# Antibody side chains at a helix-and-loop site on a phosphoribohydrolase

This site asks an antibody to handle several kinds of chemistry at once. Its helices set opposite charges beside nonpolar side chains, while the neighboring loops offer aromatic rings, glycines and exposed backbone groups. The target is a cytokinin riboside 5'-monophosphate phosphoribohydrolase from Bacteroidota, and the binder is an antibody Fv. All structures and binding outcomes described here are computational predictions, and none comes from an assay.

Target sequence: MLHIGIYCSASTHIDPLFRDSAIKLATWMGQQHLTLINGGSNQGLMAIMSRTIQEQGGHSIGVIPKNFKARGWFSPYTDETVFVDDLSERKDVIKERSDVLVAFPGGIGTLDEFFDAWASFNLGFHDKPILLVNINGFYDPLITFLDSLKTARFTHDFLPNPLTIVHSVDACIDYLSERMTRPA

Starting heavy and light chains: VH: QVQLVESGGGSVQPGRSLRLSCEASGFTVSDYDMHWVRQPPGKGLEWVSSIREFTGFTAYADSVKGRFTISRDNARNSLYLQMNSLRLEDTAFYYCAKEGGVGYVITGDLEYWGQGTLVTVSS VL: QSVLTQPPSASGTPGQRVTISCSGSSSDLDDTFVYWYQQLPGTAPKLLIYRDDERASGVPDRFSGSRSGTSASLAISGLRSEDEADYYCAAVLKRPNNPYVFGTGTKVTVL

Structure prediction before any mutation:
């Protein structure tokens, strides 16, 4: 069973394009009986994806800081809840329990998780592939800036390269479908 | 101002059907989880059915599964409950309720309720 | 079938504190919230408390909710005659399809 960690927004003010894309991905994951691992928030794309995958026959795991529980910032619609002490432990648990890490459009928290996953891969702390989902060019400015890091020699090519960039939710689904058929 | 107005209640014999309507104003029905809750006269509240915001996923209490169908009509901003194969134990006030939240927040509370419509099933 | 259990009645005199319990199993109530509804005679239910202890808009601060493990509680301080009503707890249960369920209900009488 493929476990997919998804980093996405908890914002309550999201363009319907990103909502519809998140629902499409979560619907497909649910129909494939896949497992979602995320931050377990009761808000934003994070909440919508968790409830959608569960309703569609999949499994939803939420990794929730204890102080977020006290503030009521968690969804009752997860199948499994893992409580952690802080955001650092949250990131570690999501990485550890996931087979693939997916960064969906989001804010600072999503980028924090994305860069944590990428940097820790480069330093040998895990071997998980990482997917950046660039819906409607949302991440184009980021990708341009990342290219400039190489030009300025602040980074180099790490091998193997964990990062794949896709430009639609359909391409994201295709990528995940291919991994479902690969031998262990 | 949020308002929910139920209609379509009445007296029917066992085995017959009724369709309840709930007309909503002050919000868009498809943006929120919507619920039907019933209360037999002199008894407690019983959740009946829900329909999810955006996806339209439906859920039912075991007591009505296969007999009742929740639906919505976004053009009329209305929620419906089709009740087939009615039984004596279906006699109750039926309430339409809106789950709370603002935008993309899933809360689980039933923030606004209609005044209810009475369904009586008797031979 | 698993339910949220409440005492069938509670009573007090004006000015007293009345407490209503709501109990379920850990499998039903772990990692979910408890909500409280007031139903005045002849009216639809009204949300009082959400997320265990948050008062809904317009609810006086003499109503309070609390939670300890599998037990939730609604307290009414400074009891008034207008508080005579039925009170229901509710929760989204951690079961297949996450059903929404109501407690058995408590009739509060003001003596």
């Amino acid at each position: 069973m493929l476990h997919i960690g998804i980093y996405c927004s908890a914002s309550t003010h999201i363009d319907p394009l990103f909502r519809d894309s998140a629902i499409k991905l979560a619907t497909w994951m649910g129909q494939q009986h896949l497992t979602l691992i995320n931050g377990g928030s009761n808000q934003g794309l994070m909440a919508i994806m968790s409830r959608t995958i569960q309703e569609q026959g999949g499994h939803s795991i939420g990794v929730i800081p204890k102080n977020f529980k006290a503030r009521g910032w968690f969804s009752p619609y997860t199948d499994e809840t893992v409580f952690v002490d802080d955001l650092s432990e949250r990131k570690d648990v999501i990485k550890e329990r996931s087979d693939v890490l997916v960064a969906f459009p989001g804010g600072i928290g999503t980028l924090d998780e994305f860069f944590d996953a990428w940097a820790s891969f480069n330093l040998g702390f895990h071997d998980k592939p990482i997917l950046l989902v660039n819906i409607n060019g949302f991440y184009d400015p980021l990708i341009t800036f990342l290219d400039s890091l190489k030009t300025a020699r602040f980074t180099h090519d790490f091998l193997p390269n964990p990062l794949t960039i896709v430009h639609s939710v359909d391409a994201c689904i295709d990528y995940l479908s291919e991994r479902m058929t690969r031998p262990a | 101002q949020v308002q929910l107005v139920e209609s379509g209640g009445g007296s029917v014999q066992p085995g017959r059907s009724l369709r309840l309507s709930c007309e909503a104003s002050g919000f868009t029905v498809s943006d929120y989880d919507m619920h039907w809750v019933r209360q037999p006269p002199g008894k407690g509240l019983e959740w009946v059915s829900s329909i999810r915001e955006f996806t339209g996923f439906t859920a039912y209490a075991d007591s009505v599964k296969g007999r009742f169908t929740i639906s919505r009509d976004n053009a009329r901003n209305s929620l419906y409950l089709q009740m087939n194969s009615l039984r004596l134990e279906d006699t109750a006030f039926y309430y339409c309720a809106k789950e709370g939240g603002v935008g993309y927040v899933i809360t689980g509370d039933l923030e606004y309720w209609g005044q209810g419509t009475l369904v009586t099933v008797s031979s | 079938q698993s339910v949220l259990t409440q005492p069938p009645s509670a009573s007090g005199t004006p000015g007293q504190r009345v407490t209503i319990s709501c109990s379920g199993s850990s499998s039903d109530l772990d990692d979910t919230f408890v909500y409280w509804y007031q139903q005045l005679p002849g009216t639809a239910p009204k949300l009082l408390i959400y997320r265990d202890d948050e008062r809904a808009s317009g609810v006086p601060d003499r109503f309070s909710g609390s939670r300890s493990g599998t037990s939730a509680s609604l307290a009414i301080s400074g009891l008034r005659s207008e508080d005579e009503a039925d009170y229901y707890c509710a929760a989204v249960l951690k079961r297949p399809n996450n059903p929404y369920v109501f407690g058995t209900g408590t009739k509060v009488t003001v003596l």

Numbering runs sequentially along each chain. Antibody residues are labeled heavy or light, and all others belong to the target. Each variant is compared with the parent, the best design up to that point.

## The G72 loop and the R51 helix

R to K at light position 51 is predicted to be harmless, with no real gain. The arginine, in CDR-L2, only grazes target N42 and G72, whereas lysine rests against G72 and hydrogen-bonds to its backbone. Lost heavy-chain packing on target T12 and I48 may offset this. The parent is unchanged.

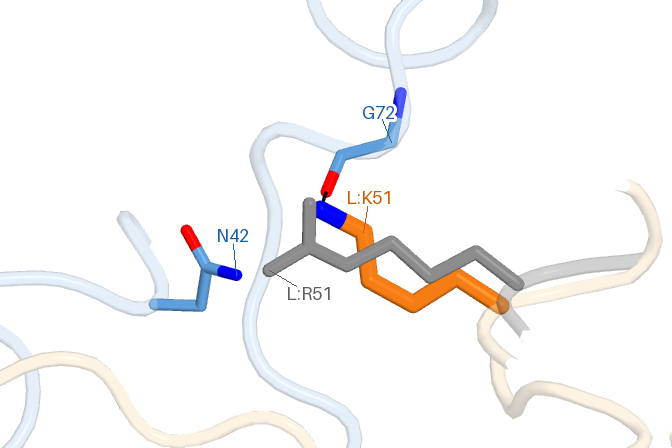
R to K at light position 51 near target N42 and G72, with the old side chain gray, the new one orange and target residues blue. Each close-up shows one of several predicted models, with close polar atoms joined by dashes; the discussion ignores those that don't recur across predictions.

A variant combining R to Q at heavy position 52, E to L at 53 and V to A at 105 is expected to be a far weaker binder. In the parent, heavy R52 forms a salt bridge with target E55 and lies against R51 despite their like charge. Heavy E53 brushes target I48 and R51, and heavy V105 contacts T12 and Q43. The variant has no reliably modelled pose and is dropped. Losing the salt bridge is one plausible cause.

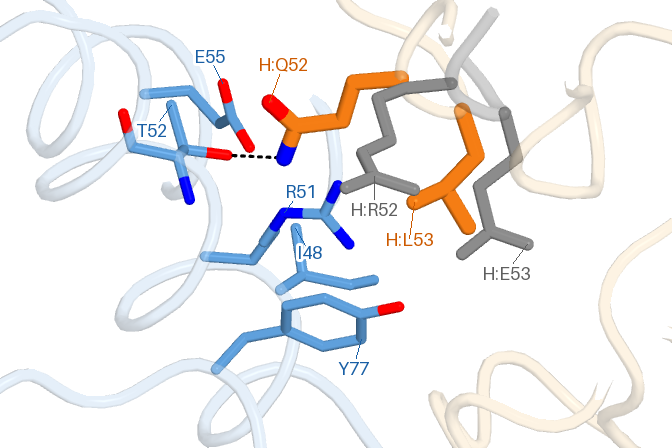
R to Q at heavy position 52 and E to L at 53, with target I48, R51 and E55.

Together, I to F at heavy position 106, D to N at light 31 and R to K at light 51 are predicted to boost binding. The CDR-H3 phenylalanine keeps the backbone hydrogen bond to target N42 and the packing on A47 and R51, and trades Y77 for I48, a nonpolar helix surface suited to a ring. Light N31 stays against target T81 and F83 and adds a hydrogen bond to K69, while light K51 again bonds to G72. Since the lysine alone made little difference, the other two mutations probably matter. All three enter the parent.

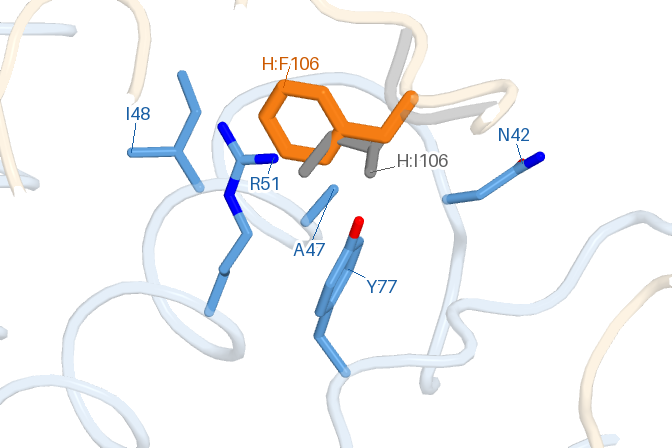
I to F at heavy position 106, with target N42, A47, I48, R51 and Y77.

Changing D to E at heavy position 33, Y to N at heavy 104 and T to L at light 32 is predicted to be severely harmful. Heavy D33 normally pairs with target R51, and light T32 skims F74 and P76. Heavy Y104 lies among target T12, I14, R19, G44 and I48, a span too broad for asparagine to cover. No dependable pose emerges to separate these effects, and the parent stands.

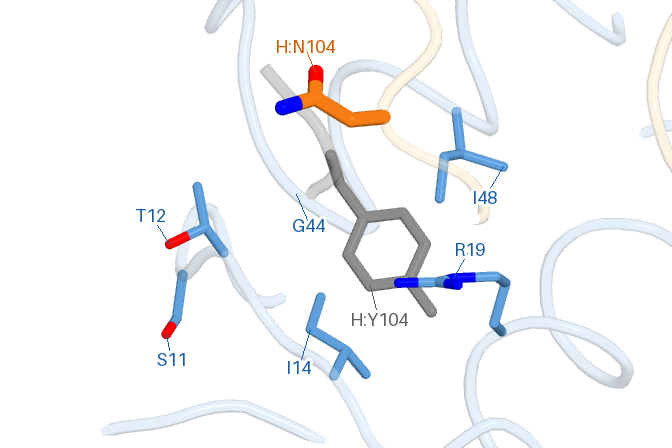
Y to N at heavy position 104, with target T12, I14, R19, G44 and I48.

The combination of D to A at heavy position 33, F to T at heavy 54 and F to D at light 33 is far inferior by the score. It removes the acid that pairs with target R51, the ring against R19 and the ring against G72 and F74. Any of these losses could be responsible. The variant cannot be placed confidently on the target and is set aside.

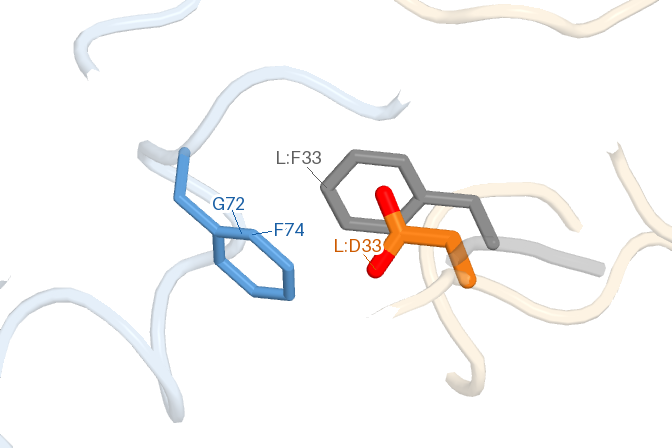
F to D at light position 33, with target G72 and F74.

## CDR-H3 and the surrounding contacts

V to E at heavy position 102 is predicted to be helpful. The valine only just reaches target T12, and the glutamate makes no persistent contact. The gains appear in CDR-H2, where heavy R52 hydrogen-bonds to the backbone of target R51, and heavy T55 packs against and bonds to E55. The effect therefore seems indirect, perhaps a small shift in how the antibody sits. This variant becomes the parent.

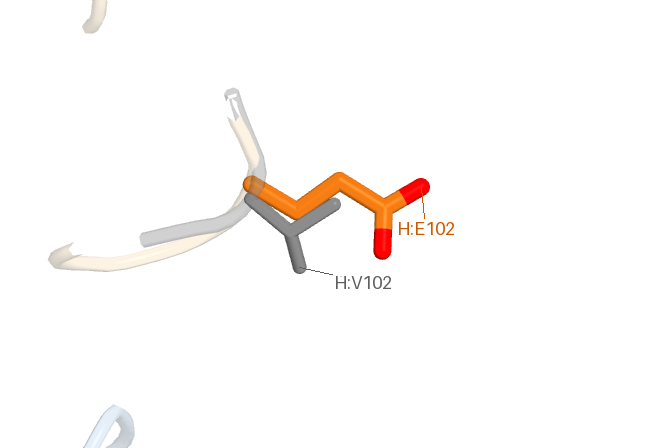
V to E at heavy position 102, with no target residue near enough to draw.

With Y to F at heavy position 104, the design is expected to be a much weaker binder. Removing the hydroxyl eliminates the hydrogen bond to the target I14 backbone. The ring stays against R19 and I48 and the backbone bond to G44 survives, but contact with T12 and I14 disappears. The hydroxyl may help seat the ring along this loop. The parent keeps its tyrosine.

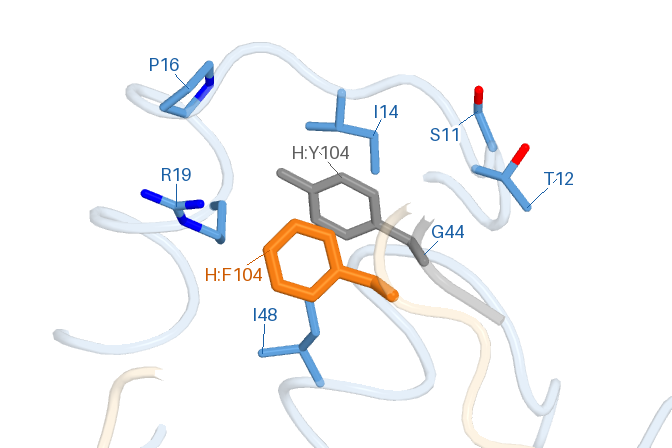
Y to F at heavy position 104, with target T12, I14, R19, G44 and I48.

Three heavy-chain mutations, R to T at position 52, Y to F at 104 and T to N at 107, are predicted to diminish binding sharply. Heavy T107 has no stable contact to lose, but the other two remove the charge facing target E55 and the hydroxyl facing I14. The model yields no trustworthy pose, and the variant is discarded.

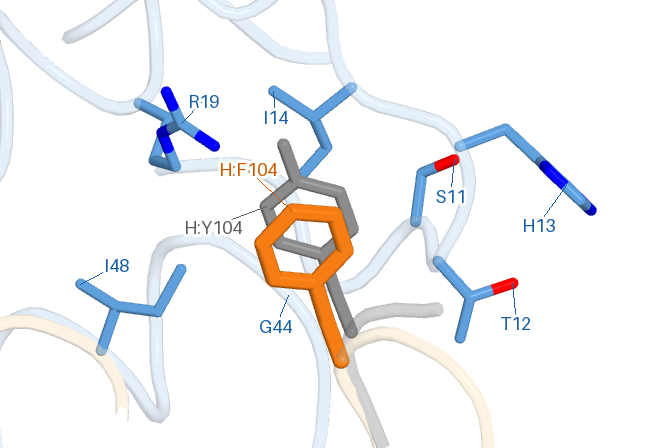
Y to F at heavy position 104 within the triple variant, with target T12, I14, R19 and I48.

Y to S at heavy position 104 is predicted to be harmful. Serine keeps the backbone bond and packing at target G44 but loses T12, I14, R19 and I48, presumably because it is too short to reach them. The contacts do not explain why this costs less than phenylalanine does in the same parent. Tyrosine is retained.

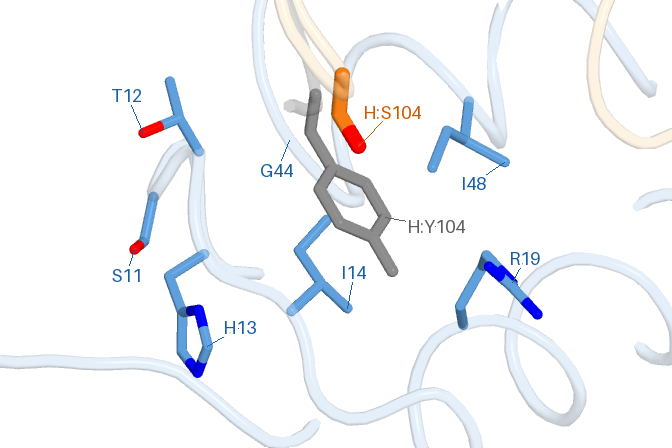
Y to S at heavy position 104, with target T12, I14, R19, G44 and I48.

F to S at light position 33 is predicted to diminish binding greatly. In the parent, this CDR-L1 ring covers target G72, F74 and P76, whereas serine holds no lasting contact. Light N31 also leaves target F83. A patch of glycine, phenylalanine and proline appears to need a broad nonpolar partner, and the parent stays as it is.

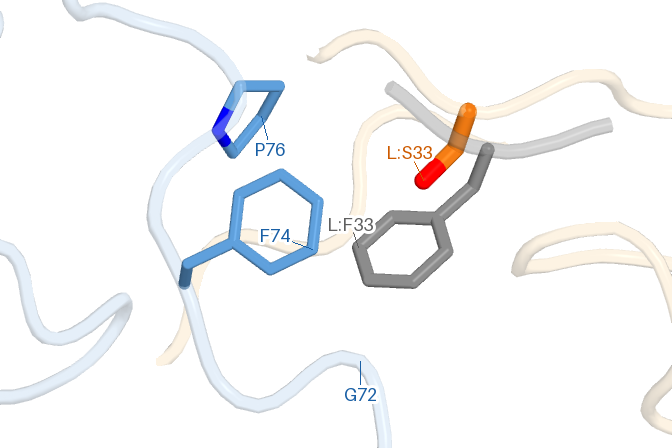
F to S at light position 33, with target G72, F74 and P76.

A variant carrying R to T at heavy position 52, Y to F at 104 and V to I at 105 is expected to be a far weaker binder. Isoleucine preserves the nonpolar character facing target T12 and Q43, but the partners of E55 and the I14 backbone are again removed. With no credible pose, the isoleucine cannot be judged separately. None of the three is kept.

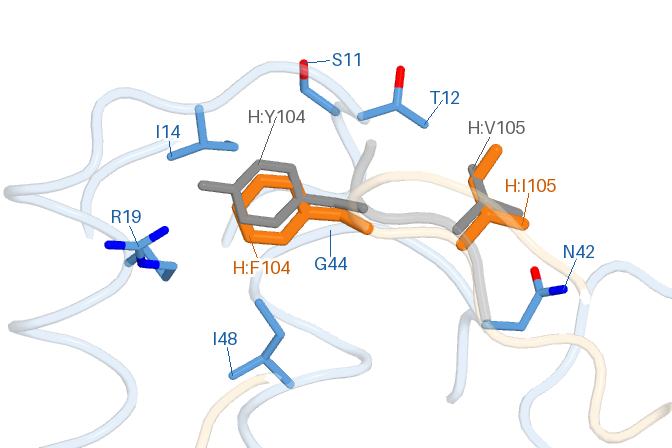
Y to F at heavy position 104 and V to I at 105, with target T12, I14, N42 and G44.

Y to F at heavy position 104, D to E at heavy 109 and N to Q at light 98 are together predicted to be harmless, leaving binding about level. Neither heavy 109 nor light 98 has a stable target contact in the parent or the variant. Heavy F104 loses the bond to target I14 but here keeps its packing on T12 and I14. A new salt bridge from heavy E53 to target R51, and contact between heavy F106 and Y77, may compensate. The parent is not replaced.

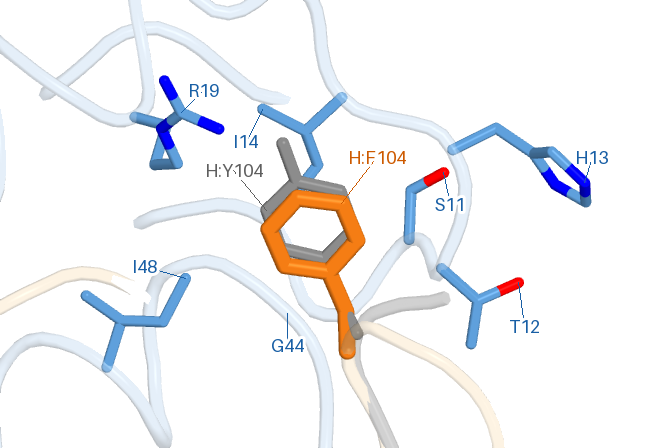
Y to F at heavy position 104, with target T12, I14, R19, G44 and I48.

## The T12 and N42 loops

The set of V to I at heavy position 105, T to N at heavy 107 and N to Q at light 98 is superior by the score. Heavy I105 meets target T12 and Q43 as valine does, with an extra carbon. Heavy N107 gains a hydrogen bond to target N42, a natural partner for an amide, and heavy F106 picks up Y77. Light Q98 makes no steady contact. The new bond is a plausible contributor, though no variant isolates it. All three are carried forward.

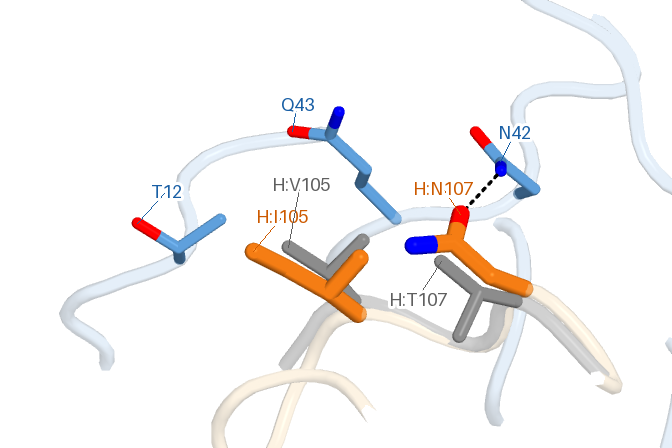
V to I at heavy position 105 and T to N at 107, with target T12, N42 and Q43.

G to S at heavy position 101, Y to F at heavy 104 and A to P at light 56 are jointly predicted to be harmful. Heavy 101 and light 56 lack persistent contacts before and after. The phenylalanine lies against target T12, H13 and I14, giving up R19, I48 and the I14 hydrogen bond. That loss may account for the result, and the parent holds.

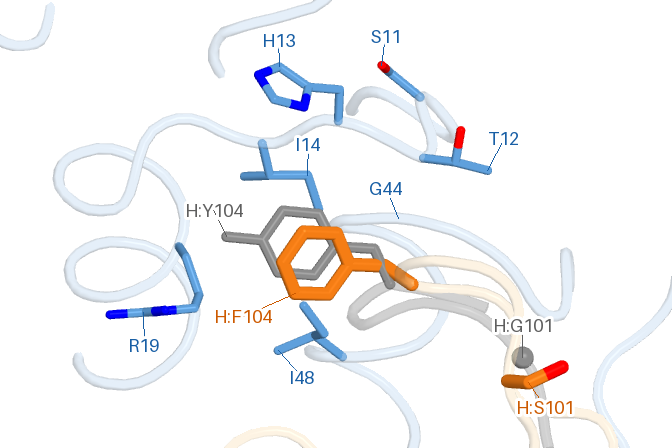
Y to F at heavy position 104 and G to S at 101, with target T12, H13, I14 and R19.

Made alone in this parent, Y to F at heavy position 104 is inferior by the score. Most ring packing survives, but the bond to target I14 is gone. A salt bridge gained between heavy E53 and target R51 is evidently not enough here. The hydroxyl thus seems useful, to a degree that depends on the surrounding sequence. Tyrosine remains.

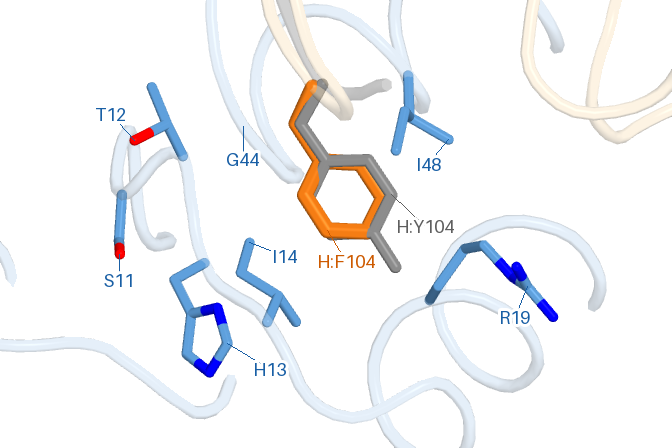
Y to F at heavy position 104, with target T12, I14, R19, G44 and I48.

## The interface as a whole

The best design carries heavy E102, I105, F106 and N107, with light N31, K51 and Q98. It is expected to be a far stronger binder than the starting antibody, and its interface is modelled with confidence.

Final heavy and light chains: VH: QVQLVESGGGSVQPGRSLRLSCEASGFTVSDYDMHWVRQPPGKGLEWVSSIREFTGFTAYADSVKGRFTISRDNARNSLYLQMNSLRLEDTAFYYCAKEGGEGYIFNGDLEYWGQGTLVTVSS VL: QSVLTQPPSASGTPGQRVTISCSGSSSDLDNTFVYWYQQLPGTAPKLLIYKDDERASGVPDRFSGSRSGTSASLAISGLRSEDEADYYCAAVLKRPNQPYVFGTGTKVTVL

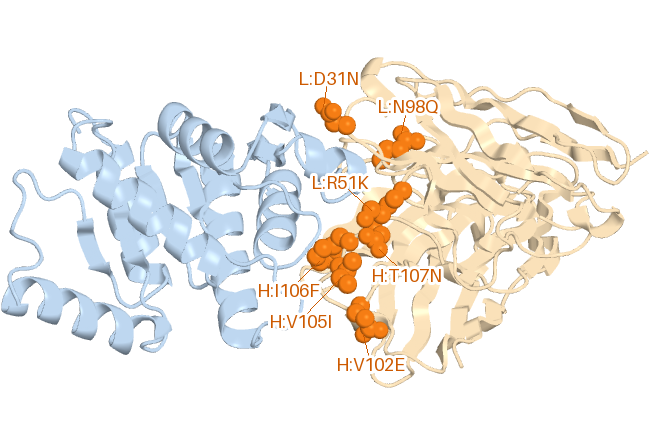
The final complex, with the target pale blue, the binder pale orange and side chains that differ from the start as orange spheres.

The predictions favor two aromatic anchors: tyrosine at heavy 104, spanning target T12, I14, R19 and I48 while bonding to the I14 backbone, and phenylalanine at light 33, covering G72, F74 and P76. They favor glutamate over valine at heavy 102, apparently for indirect reasons.

Support for other positions comes from combined mutations. It points to a ring at heavy 106 against the target helix, a branched nonpolar side chain at heavy 105 and an amide at heavy 107 facing N42. It also favors keeping heavy D33 and R52 opposite target R51 and E55, since every variant altering either loses its confident pose. The changes to avoid, by these predictions, are shrinking either aromatic anchor, removing the heavy Y104 hydroxyl and disturbing those charge pairs.